Supplementary Note: Stepwise substitution of a three-helix minibinder against a Rhodopseudomonas toxin

The target site posed a mixed chemical problem. Its centre was nonpolar, formed by the target's Ala40, Leu43, Ala47, Leu49 and Ala50 together with strand residues Phe64, Phe65 and Leu66. Charged residues surrounded it: Glu39, Asp42, Glu46 and Glu88 were acidic, Arg52 and Arg67 basic. A binder therefore had to cover a greasy surface while meeting charges of both signs at its rim. The target was a toxin from Rhodopseudomonas, and the binder was an 81-residue minibinder. All structures and all outcomes described here were computed by prediction models; none was measured at the bench.

Target sequence: MARKFRLSEQAEADLNSIWRYIASADVRAANGQIDRLTEAMDLLAEAPLAGRARPEFGAQLRSFFLRGYTIFYVVTPGGIEIARVLHERMDIDPADFS

Starting binder sequence: SEEEKKKAFEKLKKEYKEAMENRVKEYLKEIKSEDDKKELLKMLEEFVKLVDSFTVEDDNLEESAQDSMLKIMKRARRLLQ

Folding the sequences together gives this model.
Amino acid sequence: MARKFRLSEQAEADLNSIWRYIASADVRAANGQIDRLTEAMDLLAEAPLAGRARPEFGAQLRSFFLRGYTIFYVVTPGGIEIARVLHERMDIDPADFS
Amino acid sequence: SEEEKKKAFEKLKKEYKEAMENRVKEYLKEIKSEDDKKELLKMLEEFVKLVDSFTVEDDNLEESAQDSMLKIMKRARRLLQ
């Protein structure tokens, strides 16, 4: 069975916010950024250890950095679950994941 | 301390290299073309050289390594389709 990613409600909102922010200036760029992020999520589902372990933010949490954004995810039996997608300049703390 | 930072940096490099070496090994079990295997192994070799070129003063190891890992995984997926 192919491993898949699933978006949490917060990760879905994160992607929508990223899209809206970029699209205010350039819809093609917004679509491109979402495509890059979701393609990375597809690939991470098949190779979950490619991301860095981040136990300081959550016991099972891993992160993957892509072009100014960090994808936070946990490994699941069916692939991965995307917990958050945050801009690199945001301060990150454990509360962002609870 | 500076010693702890350097150890953590080298551990991160090792983890990236091991993750991609292990994943490429799995791809190679499924790839049939010897030319395609050689291509993927060359990409892995270039990835290892890239990771090894970073020092603790560099602040872009994570982004650069992960970008290169994505390229390898994308290529492998296309070779398997």
């Amino acid at each position: 069975m192919a491993r898949k990613f699933r978006l949490s409600e917060q990760a879905e909102a994160d992607l929508n916010s990223i899209w809206r922010y970029i699209a205010s200036a350039d819809v093609r760029a917004a679509n491109g950024q979402i495509d890059r992020l979701t393609e990375a999520m597809d690939l991470l589902a098949e190779a979950p250890l490619a991301g860095r372990a981040r136990p300081e933010f959550g016991a099972q949490l891993r992160s993957f950095f892509l072009r100014g954004y960090t994808i936070f995810y946990v490994v699941t039996p069916g692939g991965i679950e995307i917990a958050r997608v945050l801009h690199e300049r945001m301060d990150i703390d454990p509360a962002d994941f609870s | 301390s500076e010693e702890e930072k350097k150890k953590a940096f080298e551990k991160l490099k090792k983890e990236y290299k091991e993750a991609m070496e292990n994943r490429v090994k799995e791809y190679l079990k499924e790839i049939k073309s010897e030319d395609d295997k050689k291509e993927l192994l060359k990409m892995l070799e270039e990835f290892v050289k890239l990771v090894d070129s970073f020092t603790v003063e560099d602040d872009n190891l994570e982004e650069s390594a992960q970008d290169s890992m994505l390229k390898i995984m994308k290529r492998a997926r296309r070779l398997l389709q």

The starting binder met the target through helices 1 and 3. On helix 1, Leu12 lay against target Arg52, Ala19 against Leu49, and Arg23 reached Glu46 and Ala47. On helix 3, Glu62 paired with Arg52, Glu63 and Gln66 met the two phenylalanines, Met69, Leu70 and Met73 covered the nonpolar centre, and Lys74 paired with Glu39. Each step below was compared with the incumbent, the best design up to that point.

1. Y16T/E62D/K74V combined one substitution on helix 1 with two on helix 3. The variant ranked lower than the starting design, which remained the incumbent. Binder Tyr16 had made only marginal contact with target Ala50 and Arg52, whereas Glu62 formed a salt bridge with Arg52, and Lys74 formed one with Glu39 while also covering Leu43. The variant's pose was too uncertain to read new contacts. Loss of the Lys74 charge may have contributed, but the three effects were not separated.

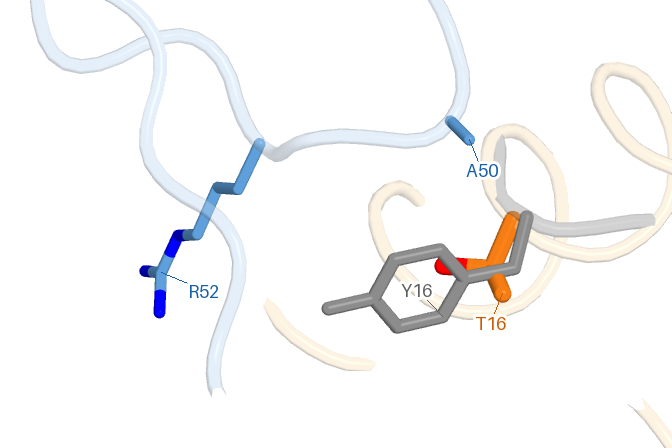
Close-up of Y16T laid onto the earlier design's pose, with the old side chain in gray, the new one in orange and target residues Ala50 and Arg52 in blue. The close-ups each come from a single predicted structure, whose polar contacts are dashed; the text goes by what most predictions agree on, which may be fewer bonds.

2. R23K exchanged one basic residue for another on helix 1. It was predicted to bind better than the starting design and became the incumbent. Arg23 had formed a salt bridge with target Glu46, a hydrogen bond to that residue's backbone, and contact with Ala47. Lys23 kept the hydrogen bond and the Ala47 contact but lost the salt bridge, while binder Met73 gained contact with Ala47. These changes do not clearly account for the gain.

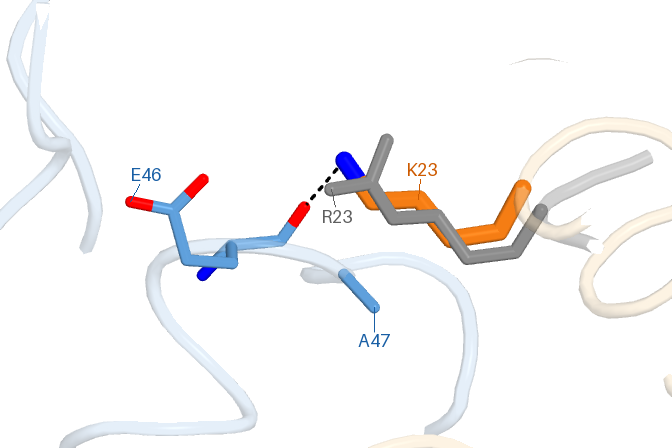
Close-up of R23K beside target residues Glu46 and Ala47.

3. M73E placed an acidic side chain on helix 3. It was inferior by the score, and by a wide margin, so the incumbent stayed. Met73 had rested on target Leu43 and Ala47, both nonpolar. No reliable pose was obtained for Glu73, but a negative charge was probably a poor match for that greasy surface.

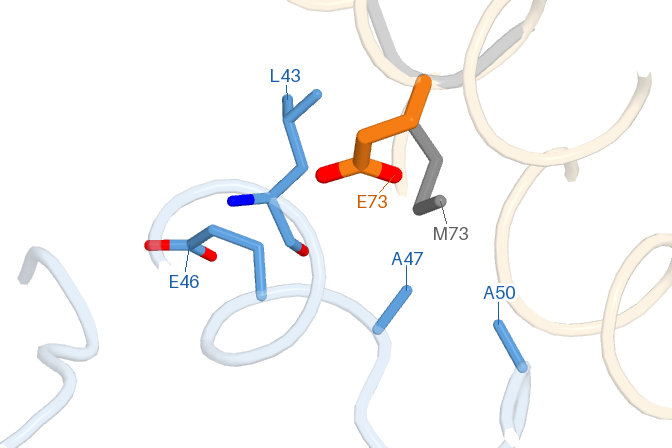
Close-up of M73E laid onto the earlier design's pose, with target residues Leu43, Glu46, Ala47 and Ala50.

4. Y27L replaced an aromatic residue on helix 1 with an aliphatic one. The variant was predicted to bind more weakly, and the incumbent was retained. Neither Tyr27 nor Leu27 held a consistent contact with the target, so the interface offers no explanation for the drop.

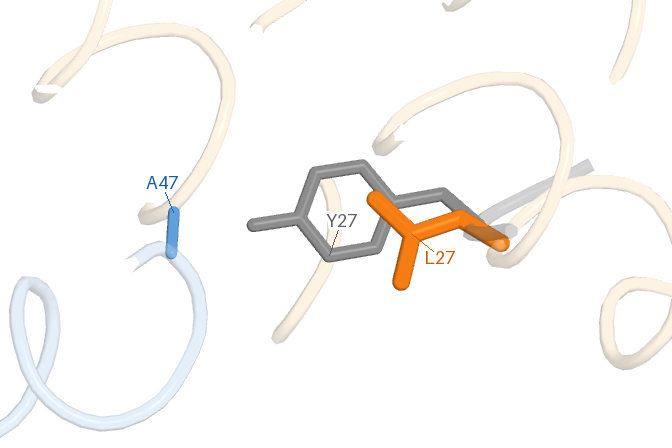
Close-up of Y27L near target residue Ala47.

5. Y27F/E63L changed helix 1 and helix 3 together. The pair ranked far lower than the incumbent, which was kept. Tyr27 had no stable target contact beforehand, while Glu63 lay against target Phe65. The new pose was not trustworthy, and the result cannot be assigned to either substitution. Nonpolar character at position 63 was, at least, not enough to rescue the pair.

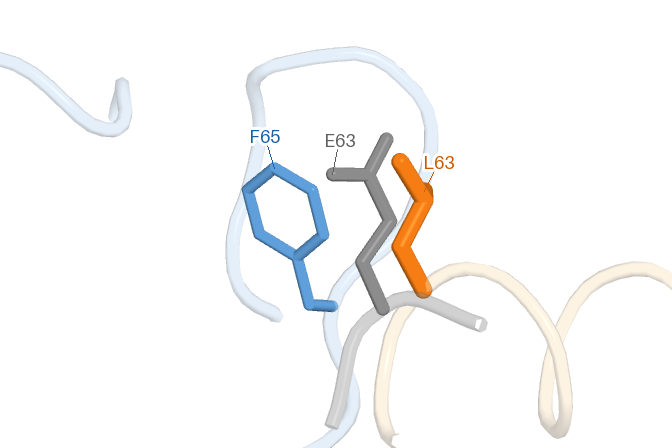
Close-up of E63L beside target residue Phe65.

6. E63Y/Q66S/R77K altered three positions along helix 3. The variant was predicted to bind much more tightly and became the incumbent. Tyr63 kept the contact with target Phe65 that Glu63 had made, now with an aromatic ring. Ser66 touched both Phe64 and Phe65, whereas Gln66 had packed on Phe64 and hydrogen-bonded to the backbone of Phe65. Lys77 lost the salt bridge that Arg77 had formed with Asp42 and kept only faint contact there. An aromatic side chain facing Phe65 plausibly helped, although this step did not isolate it.

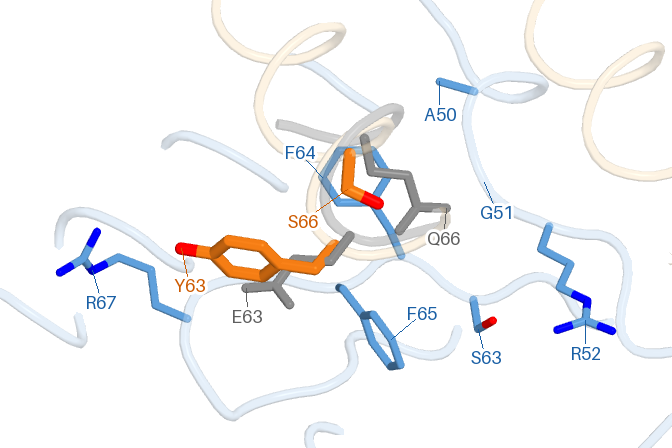
Close-up of Q66S and E63Y, with target residues Ala50, Gly51, Arg52, Ser63, Phe64, Phe65 and Arg67.

7. K23R/E62R/L70F joined one substitution on helix 1 to two on helix 3. By the score it was greatly inferior, and the incumbent stood. The binder shifted on the target. Arg23 kept Ala47 but lost the hydrogen bond to the Glu46 backbone; Arg62 kept Phe65 but lost the salt bridge with Arg52; Phe70 gave up Phe64 while reaching Glu39 and Leu66. Binder Asp67 gained a salt bridge with target Arg67, and Lys74 lost Leu43. Placing Arg62 near target Arg52 set like charges together, a possible cause among three untested ones.

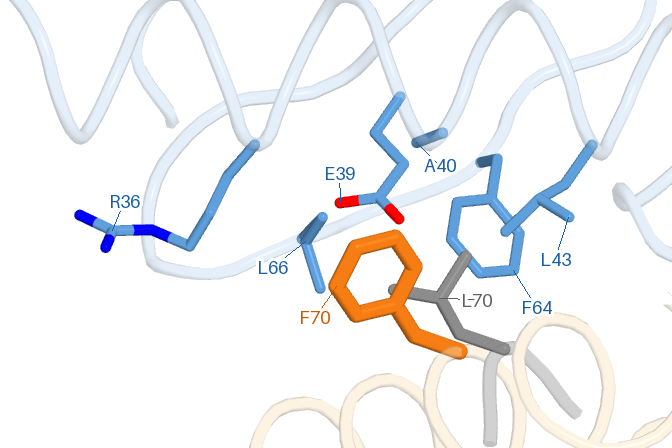
Close-up of L70F, with target residues Arg36, Glu39, Ala40, Leu43, Phe64 and Leu66.

8. S66Q restored the longer polar side chain on helix 3, this time alone. It was predicted to bind much worse, leaving the incumbent in place. Gln66 regained the hydrogen bond to the backbone of target Phe65 and still touched Phe64, but it lost side-chain packing on Phe65, and neighbouring Leu70 lost Phe64. The larger side chain probably fitted less well between the helix and the phenylalanines once Tyr63 was present.

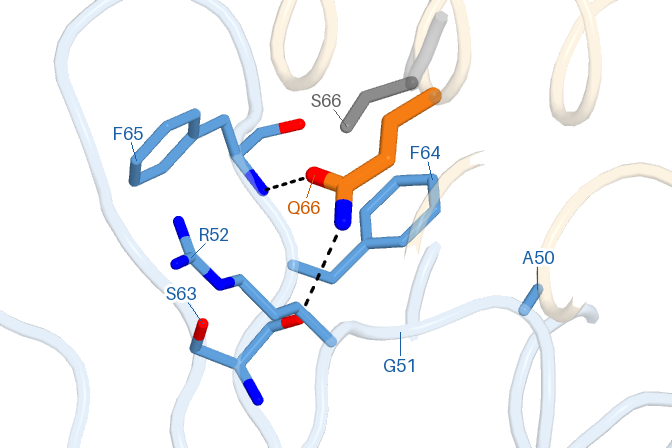
Close-up of S66Q, with target residues Ala50, Gly51, Arg52, Ser63, Phe64 and Phe65.

9. A19V/L70Q enlarged a small residue on helix 1 and made a nonpolar one on helix 3 polar. The variant ranked far below the incumbent, which was unchanged. Ala19 had touched target Leu49, and Leu70 had covered Ala40, Leu43 and Phe64. The variant gave no dependable pose. A polar amide was likely ill suited to Leu70's nonpolar surroundings, but the share due to A19V is unknown.

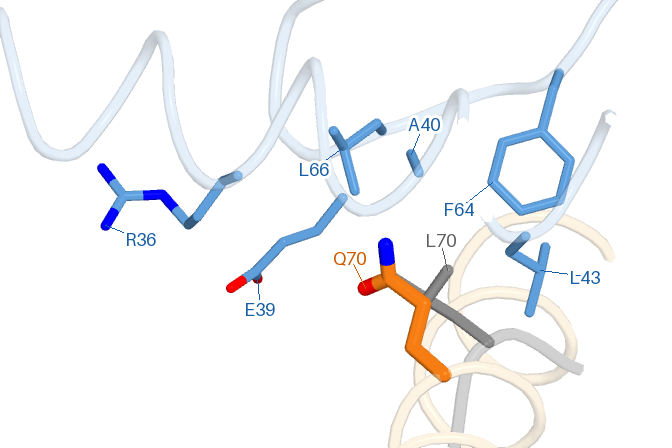
Close-up of L70Q, with target residues Arg36, Glu39, Ala40, Leu43, Phe64 and Leu66.

10. M73V shortened a nonpolar side chain on helix 3. It was predicted to bind far more weakly, and the incumbent was kept. Met73 had spanned target Leu43, Ala47 and Ala50; Val73 retained only Leu43. The character of the residue was preserved, so its smaller size, and the surface left uncovered, was the likely difficulty.

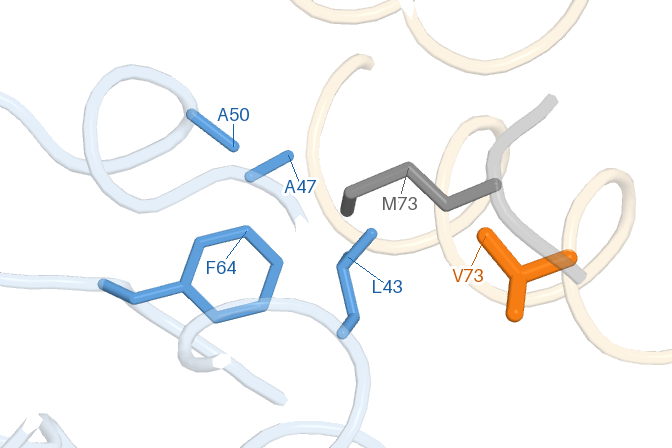
Close-up of M73V, with target residues Leu43, Ala47, Ala50 and Phe64.

11. Y16H/Y63N/K77Q touched helix 1 once and helix 3 twice. The combination was inferior by the score to a large degree, and the incumbent remained. Tyr63 had lain against target Phe65, while Tyr16 and Lys77 made only slight contacts, with Ala50 and Arg52 and with Asp42 and Leu43 respectively. No secure pose emerged. Removal of the aromatic ring facing Phe65 may have been costly, though the three substitutions were not tested apart.

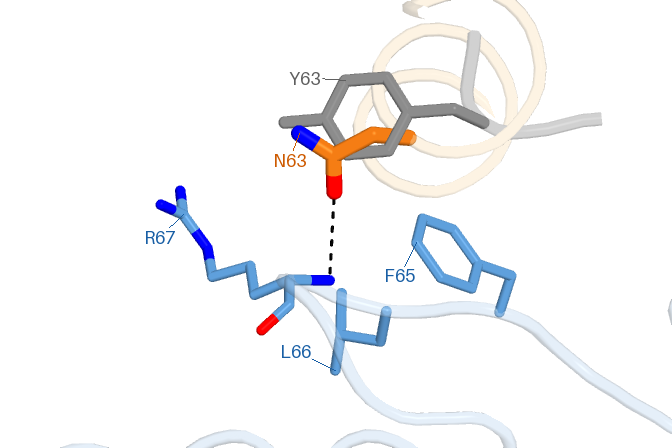
Close-up of Y63N, with target residues Phe65, Leu66 and Arg67.

12. M73L/K77R altered two positions one helical turn apart on helix 3. It ranked higher than the incumbent and replaced it. Leu73 kept target Leu43 and Ala47 but gave up Ala50. Arg77 packed on Leu43 and formed a salt bridge with Asp42, where Lys77 had made only loose contact. The recovered charge pairing offers a reasonable explanation, but either substitution could have produced the gain.

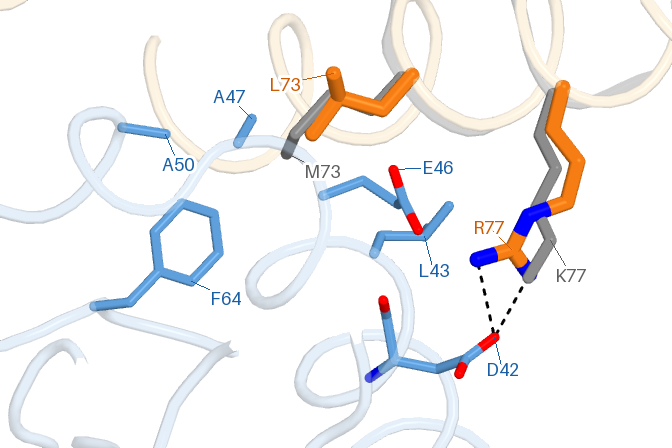
Close-up of M73L and K77R, with target residues Asp42, Leu43, Glu46, Ala47, Ala50 and Phe64.

13. A19F/K23L placed two larger or greasier side chains on helix 1. The variant was predicted to bind much worse, and the incumbent held. Phe19 kept target Leu49 and added Ala50, yet Leu23 lost the hydrogen bond to the Glu46 backbone and made only glancing contact with Ala47. Tyr63 gained Arg67. The bulk of Phe19 may have kept position 23 away from the surface, but the pair was not separated.

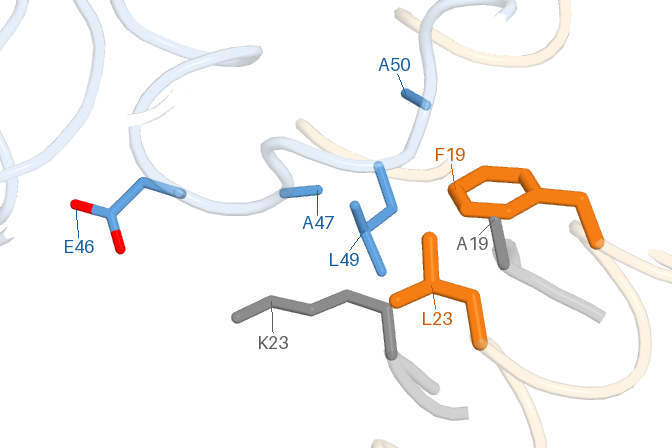
Close-up of A19F and K23L, with target residues Glu46, Ala47, Leu49 and Ala50.

14. S66K introduced a long basic side chain on helix 3. It ranked far lower, so the incumbent was retained. Ser66 had rested on target Phe64 and Phe65. Lys66 yielded no reliable pose; a bulky, charged group was probably unwelcome against two phenylalanines.

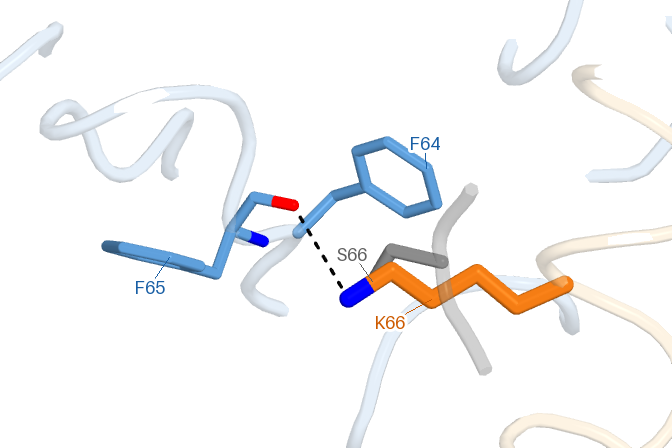
Close-up of S66K, with target residues Phe64 and Phe65.

15. K23V put a compact nonpolar residue on helix 1. It was superior by the score and became the incumbent. Lys23 had hydrogen-bonded to the backbone of target Glu46 and touched Ala47. Val23 gave up that bond and instead covered Ala47, Leu49 and Ala50. Elsewhere, binder Glu15 took over the salt bridge with Arg52 from Glu62, Ala19 moved from Leu49 to Ala50, and Tyr27 gained Ala47. Nonpolar contact with a nonpolar patch appears to have outweighed the lost hydrogen bond.

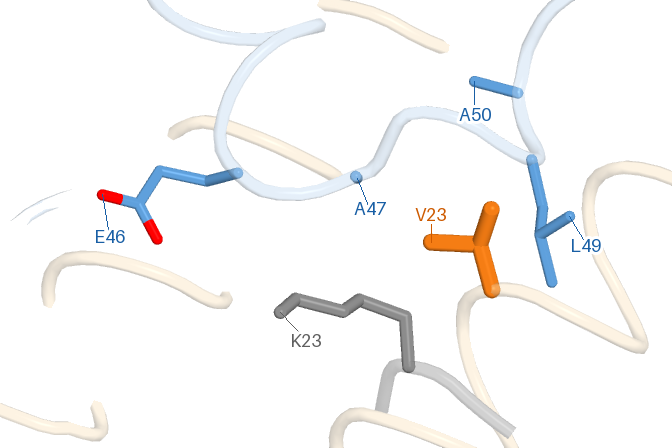
Close-up of K23V, with target residues Glu46, Ala47, Leu49 and Ala50.

16. E15Y/L70P changed an acidic residue on helix 1 and a nonpolar one on helix 3. The variant was predicted to bind far more weakly than the incumbent, which stayed. Glu15 had formed a salt bridge with target Arg52, and Leu70 had covered Ala40, Leu43, Phe64 and Leu66. No firm pose was available. Proline commonly disrupts helices, so L70P is a likely contributor, but the loss of Glu15's charge was not tested separately.

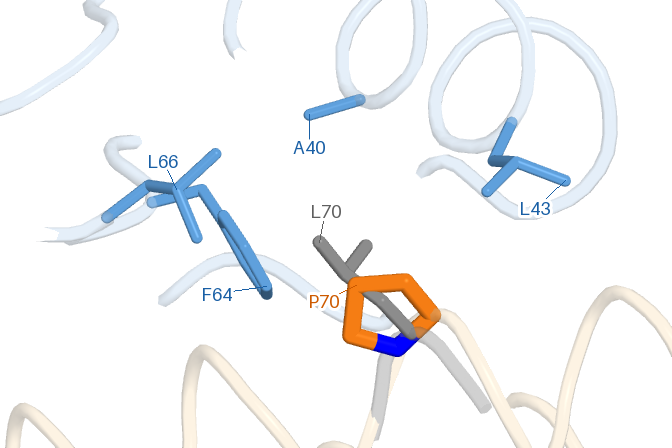
Close-up of L70P laid onto the earlier design's pose, with target residues Ala40, Leu43, Phe64 and Leu66.

17. K74E reversed a charge on helix 3. It ranked level with the incumbent, which was not replaced. Lys74 had formed a salt bridge with target Glu39 and packed on Leu43; Glu74 kept only Leu43. The retained packing may have softened the loss, since acid facing acid would ordinarily be expected to cost something.

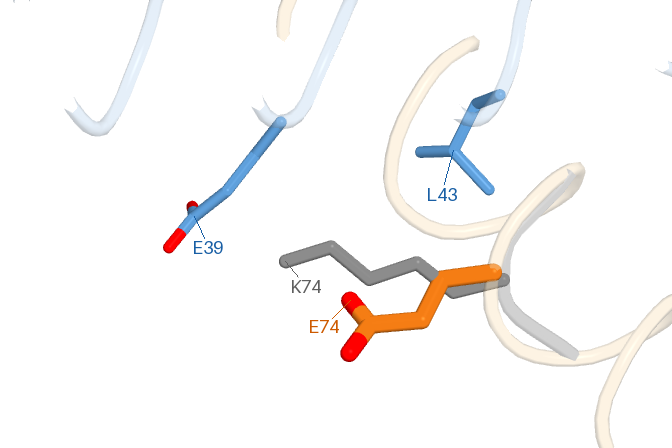
Close-up of K74E, with target residues Glu39 and Leu43.

18. R77Q removed a positive charge from helix 3. By the score it was neither superior nor inferior, and the incumbent stayed. Arg77 had paired with target Asp42 and packed on Leu43. Gln77 kept Leu43, added Glu46 and hydrogen-bonded to the backbone of Leu43. On helix 1, Ala19 lost Ala50 and Val23 lost Ala47 and Leu49. The new polar contact possibly offset the missing salt bridge.

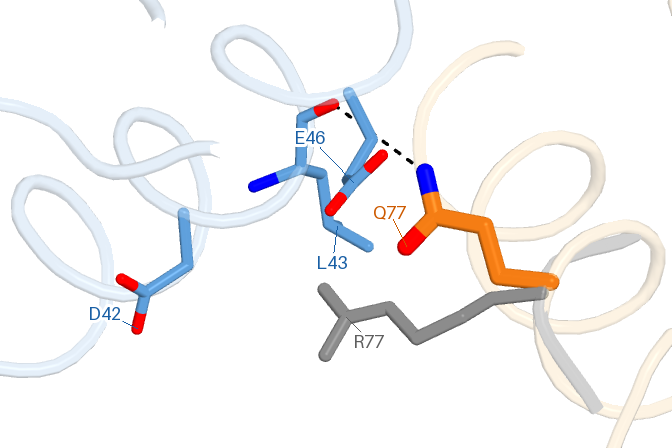
Close-up of R77Q, with target residues Asp42, Leu43 and Glu46.

19. L70F substituted an aromatic residue for an aliphatic one on helix 3. It was predicted to bind about as well as the incumbent, which was kept. Phe70 held target Ala40, Leu43 and Leu66, added Arg36 and Glu39, and lost Phe64. Tyr63 gained Glu88 and Leu73 exchanged Ala47 for Ala50, while Ser66 lost Phe64 and Met69 lost Ala50. Gains and losses appear to have roughly balanced.

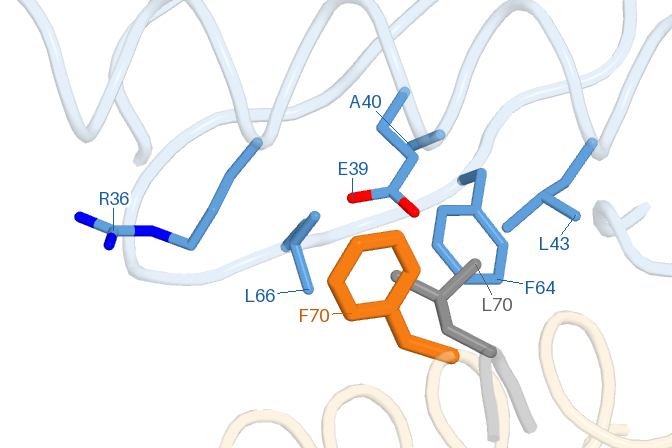
Close-up of L70F, with target residues Arg36, Glu39, Ala40, Leu43, Phe64 and Leu66.

The best design overall was therefore the one adopted at step 15. It differed from the starting binder by R23V, E63Y, Q66S and M73L, with Arg77 back in its original form, and it ranked far higher than the start.

Final binder sequence: SEEEKKKAFEKLKKEYKEAMENVVKEYLKEIKSEDDKKELLKMLEEFVKLVDSFTVEDDNLEYSASDSMLKILKRARRLLQ

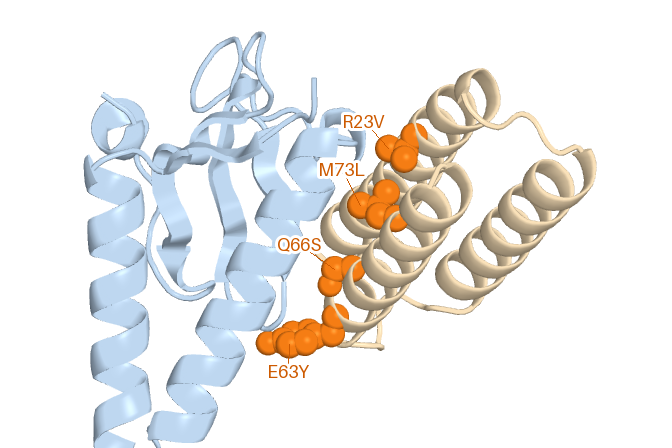
The whole final complex, with the target in pale blue, the binder in pale orange and the side chains that differ from the start as orange spheres.

The predictions favored a binder whose helices 1 and 3 laid a continuous nonpolar face on the target, with charges kept to the rim. At position 23, a compact valine over target Ala47, Leu49 and Ala50 was preferred to lysine, and lysine to arginine; leucine failed only alongside A19F, so it remains unjudged. Position 73 called for a nonpolar side chain with enough reach for Leu43 and Ala47: valine and glutamate were both strongly disfavored, and leucine was accepted together with K77R. Position 70 needed nonpolar bulk, with leucine and phenylalanine about equal; glutamine and proline appeared only in poor combinations.

Against target Phe65, tyrosine at position 63 belonged to the most favorable combination, while leucine and asparagine belonged to poor ones. Position 66 favored small serine over glutamine or lysine when Tyr63 was beside it. At the rim, an acidic residue at position 15 or 62 could pair with Arg52, and Arg77 could pair with Asp42, although glutamine served equally well at 77. Lys74 could pair with Glu39, but glutamate was tolerated there. Tyr27 was better left alone, for reasons the contacts only partly reveal. The main things to avoid were charge over the nonpolar centre, long side chains at position 66, and trading nonpolar coverage for a single hydrogen bond.